Biochemist: A tryptophan sits on a strand at this site on our target, a RICIN domain-containing protein from Streptomycetaceae.

The target sequence is: MRLRALGSATAALAMALGLAVANTGTATAEAQASNWTYGHVYRFISMSPDYYHSSTCLDDSGSSPSGYLRNFTCNGQNYQQWKVTALSNGWAQLKNVNTGRCLDYSHAYQLRTYVCNGPSFTGGWQGWAMINRSAFNGSQVLKSATNEDPSSMCVDISSGGGTRGFACNGSSQDAGYQSFWAEDDSI

The starting 65-residue minibinder is: MAIDFEEAKKILEKLKPGEVKPPLPPFPKGNYWVLLFAYDGNIQKLVFKSEEDAERFYEKLKELP

The predicted pose of the binder on its target:
């Protein structure tokens, strides 16, 4: 099985020689070029057309083991700040500065926040890329590193669908449903 | 770079009617206020020193056809 991962010769060598050892059941999407900086703190302002009358931000709250991930009025608070706490091949682990939980997508649990952990990052469930979006030049798509679904999965925000993982698609990105302004609070 | 309303007015004078998408309301970033709007398919970011100037400009942008 060939990973859609790094162009690294080491990984390719292992795959070519039956040391396709292991993608040990993890779904890892192909590596993506991203503009993440390790240790930087970002906030993500939704460009969803359903929310043009207010500035709304990706927000985590709640005290349970599973978070309350939502699209909420941008208020400058650190519930809306996401720190890059691991970075590999353009995939970032994004930890909420207030709640300490990581942005997490899996087919089984869908989009959520969850306890930050190395296996979930390396397995793709807590890996994220920023993909520049031409229809909203200067905006970004947040693409999951997972490979468990028929298509790539993106953070998607609409009044009907809420804050969710949804098939990455050009129409939703062009309309703004999968587009964010990624404000780097560390610069 | 942070701007005031008079600097922003010069930008407003250069905008073509019908090329501005509805702006998002300003949001705080540290001691500054950020305004986002789309113009000719590109996201523009303006940074204001005060909420008052950001809100004044936001209201002017909303008045454009």
């Amino acid at each position: 099985m060939r990973l859609r991962a790094l162009g690294s010769a080491t990984a390719a060598l292992a795959m070519a020689l039956g040391l396709a050892v292991a993608n040990t059941g993890t779904a890892t999407a192909e590596a993506q070029a991203s503009n993440w900086t390790y240790g930087h703190v970002y906030r993500f302002i939704s460009m969803s057309p359903d929310y043009y009358h207010s500035s709304t931000c990706l927000d985590d709250s709640g005290s349970s083991p599973s978070g309350y991930l939502r699209n909420f009025t941008c208020n400058g608070q650190n519930y809306q700040q996401w720190k890059v706490t691991a970075l590999s091949n353009g995939w970032a682990q994004l930890k909420n500065v207030n709640t300490g939980r990581c942005l997490d997508y899996s087919h089984a649990y869908q989009l959520r926040t969850y306890v930050c952990n190395g296996p979930s990052f390396t397995g793709g469930w807590q890996g994220w890329a920023m993909i520049n979006r031409s229809a909203f030049n200067g905006s970004q798509v947040l693409k999951s590193a997972t490979n468990e679904d028929p298509s790539s999965m993106c953070v998607d925000i609409s009044s009907g669908g809420g804050t969710r993982g949804f098939a990455c698609n050009g129409s939703s990105q062009d309309a703004g449903y999968q587009s964010f302004w990624a404000e780097d609070d560390s610069i | 770079m942070a701007i005031d309303f008079e600097e922003a007015k010069k930008i407003l004078e250069k905008l073509k009617p019908g090329e501005v998408k509805p702006p998002l309301p300003p949001f705080p970033k540290g001691n500054y206020w950020v305004l986002l709007f789309a113009y000719d398919g590109n996201i523009q970011k303006l940074v204001f020193k005060s909420e008052e100037d950001a809100e004044r400009f936001y209201e002017k942008l909303k008045e454009l056809p």

How does the binder meet that tryptophan?

Structural biologist: Binder L36, I43 and K45 all lie against it, at target position 181. Binder K29 and K45 form salt bridges with target E183, while the stretch from L24 to P28 covers target residues including I45, M47, Y52 and S55. Every structure and binding outcome here is a prediction, with no measurement behind it.

Biochemist: Taking that design as the incumbent, what does I43→N + K45→V do to complex formation?

Structural biologist: It is predicted to be strongly disfavoured. On the binder's third strand, I43 touches target F136 and W181, and K45 pairs with target E183. Asparagine is less hydrophobic and valine has no charge, so either could be responsible. The candidate has no reliable pose to inspect.

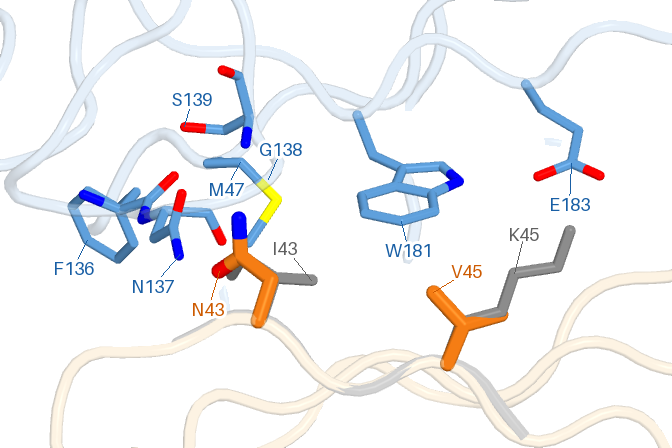
I43→N + K45→V laid onto the earlier pose near target F136, W181 and E183, with old side chains gray, new ones orange and target residues blue. In every panel, a dashed line is a polar contact in that particular model; the text goes by what most predictions agree on, which may be fewer bonds.

Biochemist: If A38→W + K45→Y were the only difference, would binding stay the same?

Structural biologist: No, it is predicted to increase, and this candidate becomes the incumbent. On the second strand, binder A38 has no steady contact, whereas tryptophan reaches target M47 and F136 and hydrogen-bonds to the N137 backbone. Binder Y45 replaces the salt bridge to target E183 with a hydrogen bond and packing. The added aromatic surface plausibly helps, but the pose shifts and neither edit is isolated.

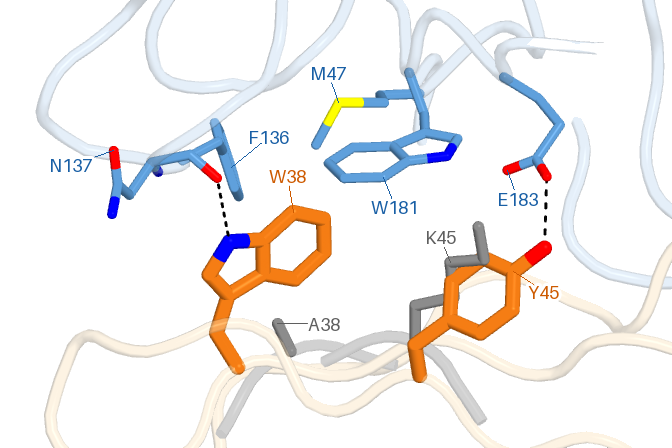
A38→W + K45→Y with target M47, F136, N137, W181 and E183.

Biochemist: Which way does affinity move with P25→K?

Structural biologist: Downward, in the prediction. This loop proline rests on target Y52, S54 and S55, and lysine gives up Y52. As the pose shifts, binder P26 loses its backbone hydrogen bond to target S55, and binder F27 leaves target C74 and W181. Proline's rigidity may keep its neighbours in register.

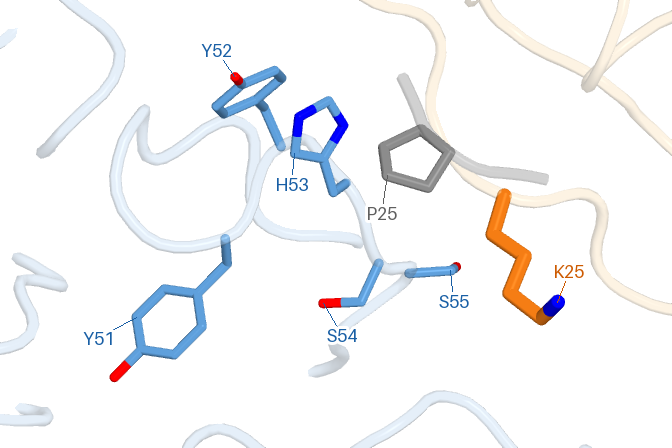
P25→K beside target Y52, S54 and S55.

Biochemist: What do you expect for complex formation with P25→K + Y45→L?

Structural biologist: It is predicted to be heavily disfavoured, with no dependable pose. Leucine cannot make the tyrosine's hydrogen bond to target E183. Since P25→K alone costs less, removing binder Y45 appears to add damage of its own.

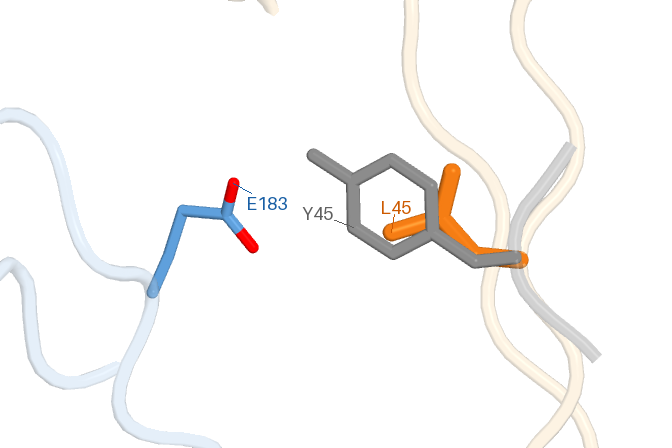
Y45→L laid onto the earlier pose beside target E183.

Biochemist: Would binding hold steady with W38→I + Y45→E?

Structural biologist: No, computed binding falls sharply, and no convincing pose emerges. Isoleucine lacks the broad ring that meets target M47 and F136, and its side chain cannot donate a hydrogen bond. Glutamate would bring a negative charge beside target E183. Both could hurt.

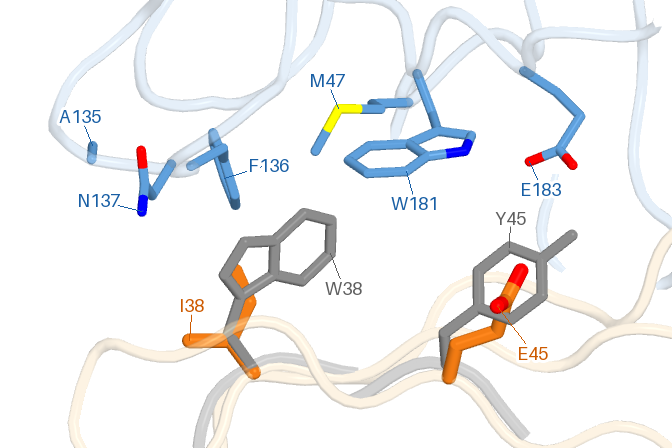
W38→I + Y45→E laid onto the earlier pose near target M47, F136 and E183.

Biochemist: Where does Y32→E take the affinity?

Structural biologist: Essentially nowhere, by prediction, so the incumbent stays. Neither residue at this second-strand position makes steady contact with the target, which may explain the tolerance despite a shifted pose.

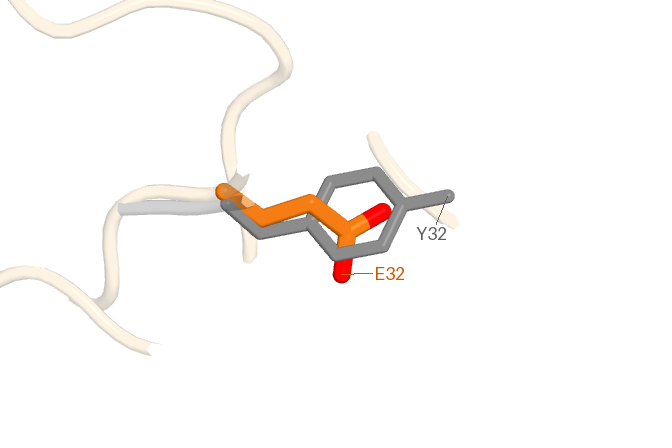
Y32→E, with the old binder laid onto the new pose and no target residue close enough to draw.

Biochemist: How does complex formation fare with F27→N + I43→L?

Structural biologist: It is predicted to be much less favourable. Binder F27, on the first strand, nestles among target I45, C74, W181 and E183, while binder I43 touches target W181. A small polar amide replacing a phenyl ring looks the harsher edit, but the pair cannot be separated and the new pose is uncertain.

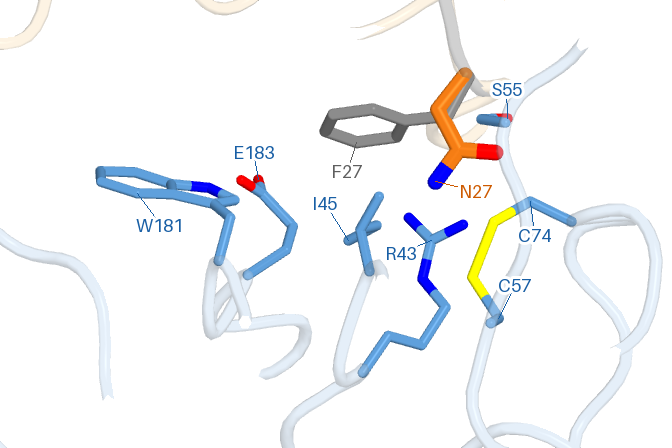
F27→N laid onto the earlier pose among target I45, C74, W181 and E183.

Biochemist: With F27→T alone, would binding be unchanged?

Structural biologist: No, it is expected to drop steeply. This single edit leaves no trustworthy pose. Threonine is short and partly polar, and probably cannot span the surface that phenylalanine covers across target I45, C74 and W181.

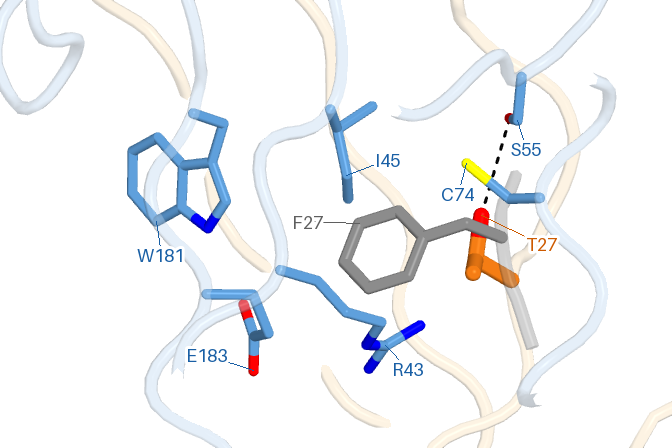
F27→T with target I45, C74, W181 and E183.

Biochemist: In which direction does K21→L + F27→Y move affinity?

Structural biologist: Downward in the model, though less drastically. Binder loop position 21 has no steady contact either way. The tyrosine still lies against target I45, C74 and E183, adds S55, and hydrogen-bonds to W181 and E183, but its packing on W181 is gone and the pose shifts. The hydroxyl may cost more to accommodate than its bonds repay, although K21→L could contribute.

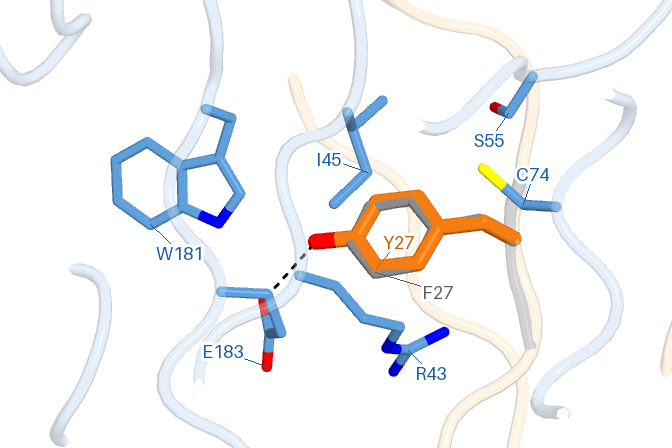
F27→Y near target I45, C74, W181 and E183, with the old binder laid onto the new pose.

Biochemist: What is the forecast for complex formation with E19→K + L36→V?

Structural biologist: It is predicted to be favoured, and both edits join the incumbent. Binder loop position 19 makes no steady contact before or after. On the second strand, valine touches target W181 as leucine does, and the shifted pose brings binder L24 against that ring too. A smaller side chain may let the surfaces settle together, but the charge reversal might also matter.

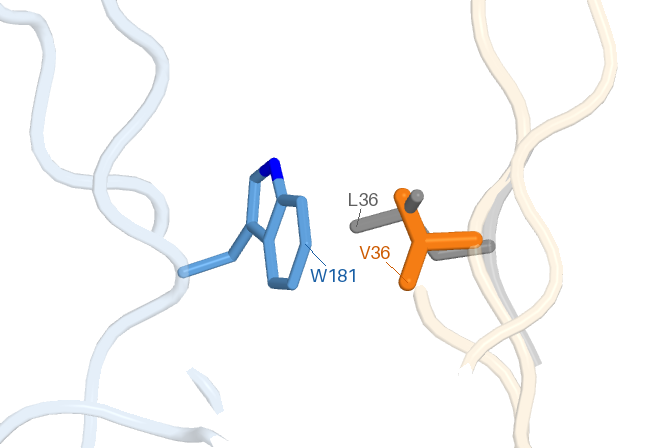
L36→V beside target W181, with the old binder laid onto the new pose.

Biochemist: Would L15→V + P26→A leave binding as it is?

Structural biologist: Yes, predicted binding is about the same, and neither edit is kept. Binder loop position 15 has no lasting contact with either side chain. Position 26 bonds to target S55 through its backbone, which alanine also does, so the proline ring seems dispensable there.

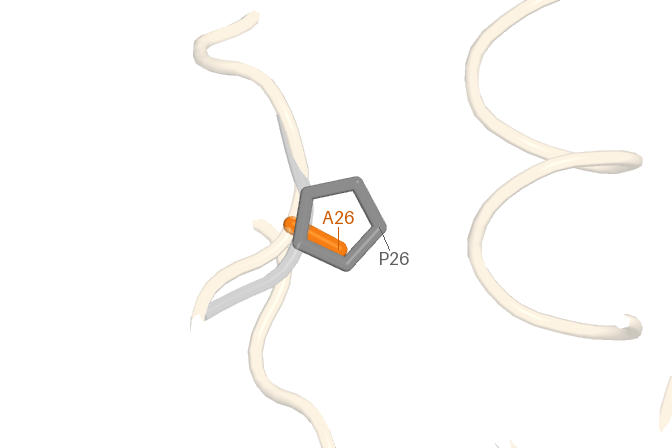
P26→A, with no target residue close enough to draw.

Biochemist: Which way does affinity go with K29→L + Y45→T?

Structural biologist: Far downward, as computed, with no credible pose. Binder K29, on the first strand, forms a salt bridge with target E183 and hydrogen-bonds to the backbone of target D184 and I187. Binder Y45 now lies against target W181 as well as bonding to E183. Leucine cannot supply the lysine's polar contacts, and threonine probably lacks the tyrosine's reach. Their shares of the loss are unknown.

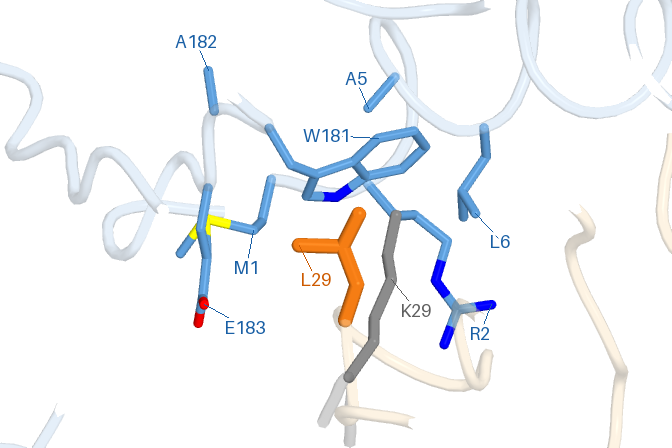
K29→L near target L6, W181 and E183.

Biochemist: How should Y39→I + Y45→M affect complex formation?

Structural biologist: It is predicted to be strongly disfavoured. In a shifted pose, methionine keeps contact with target W181 but loses E183, suggesting that hydrophobic contact alone is insufficient there. Binder W38 also stops resting on target N137. Its strand neighbour, position 39, has no steady target contact, though that edit could act through the fold.

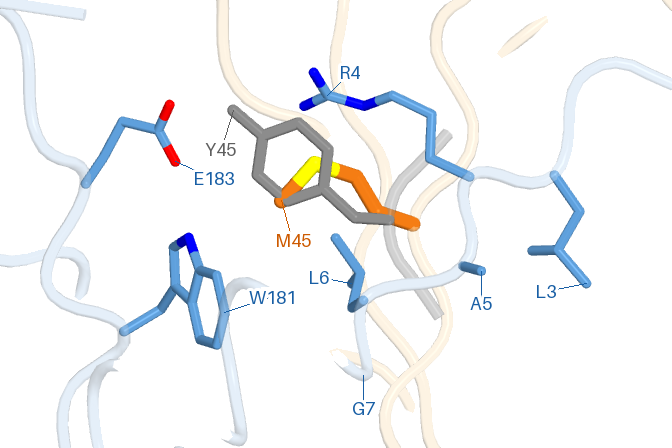
Y45→M near target L6, W181 and E183.

Biochemist: Does binding stay level with F27→E + Y39→V?

Structural biologist: No, a large decrease is predicted, and the binder cannot be placed reliably. Glutamate would replace the ring with a charge against target I45 and W181, next to the like-charged E183. That fits the other losses at binder position 27, although an indirect effect of Y39→V remains possible.

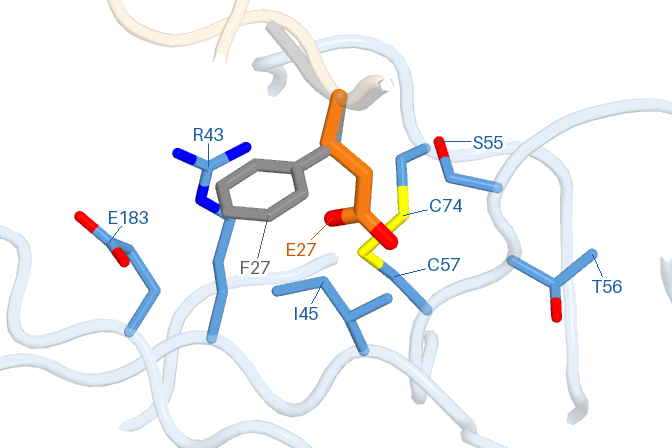
F27→E laid onto the earlier pose near target I45, C74 and E183.

Biochemist: Where does affinity head with P22→K?

Structural biologist: Upward, by prediction, making this candidate the incumbent. The loop proline has no steady contact, whereas lysine lies along target M47 and F136 and hydrogen-bonds to the backbone of M47 and A175. Its hydrocarbon stem suits nonpolar neighbours and its amino tip suits carbonyl oxygens. That apparently outweighs what the shifted pose gives up: binder L24 against target W181, and binder W38's packing on target N137.

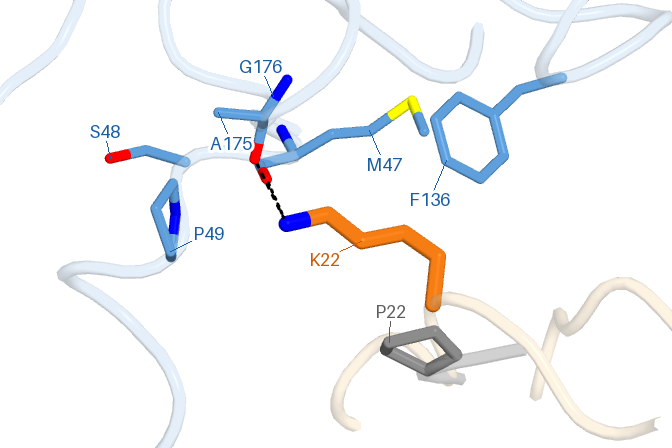
P22→K with target M47, F136 and A175.

Biochemist: And complex formation with I3→T + L24→Q?

Structural biologist: It is predicted to be greatly disfavoured, with no settled pose. Binder I3 has no steady target contact, while loop residue L24 leans on target M47. A polar glutamine may spoil that hydrophobic contact, though I3→T could disturb the binder itself.

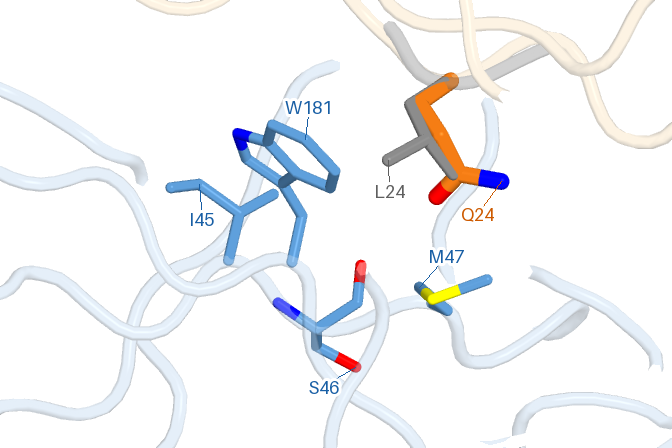
L24→Q laid onto the earlier pose near target I45, M47 and W181.

Biochemist: Which design comes out best overall?

Structural biologist: The one carrying E19→K + P22→K + L36→V + A38→W + K45→Y. It is predicted to bind far better than the start, with a confidently modelled interface.

Its sequence is: MAIDFEEAKKILEKLKPGKVKKPLPPFPKGNYWVLVFWYDGNIQYLVFKSEEDAERFYEKLKELP

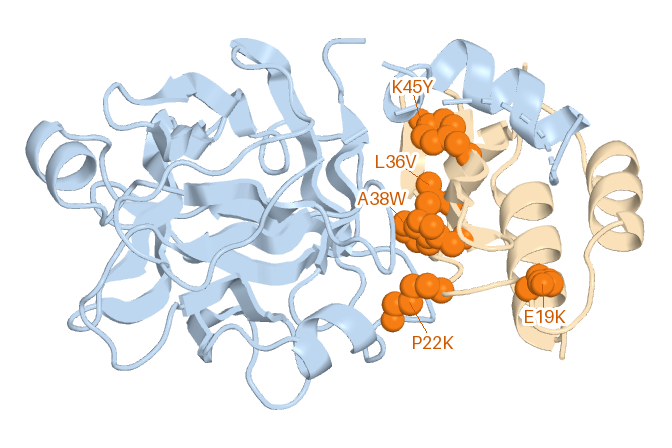
The whole final complex, with the target pale blue, the binder pale orange and side chains that differ from the start as orange spheres.

Biochemist: So what does this target want from a binder?

Structural biologist: The predictions favour hydrophobic cover for target W181 and its surroundings. Binder position 27 prefers phenylalanine, with V36 and I43 also meeting that tryptophan. Binder W38 and K22 cover target M47 and F136 while bonding to the target backbone, and binder L24 adds contact with that methionine. Target E183 is partnered by binder K29 and Y45, and binder P25 fits the loop around target Y52.

They argue against small polar or acidic residues at binder position 27, lysine at 25, and side chains at 45 that cannot bond to target E183. Single edits support binder K22, P25 and F27 most directly, while the other preferences rest on paired edits and modelled contacts.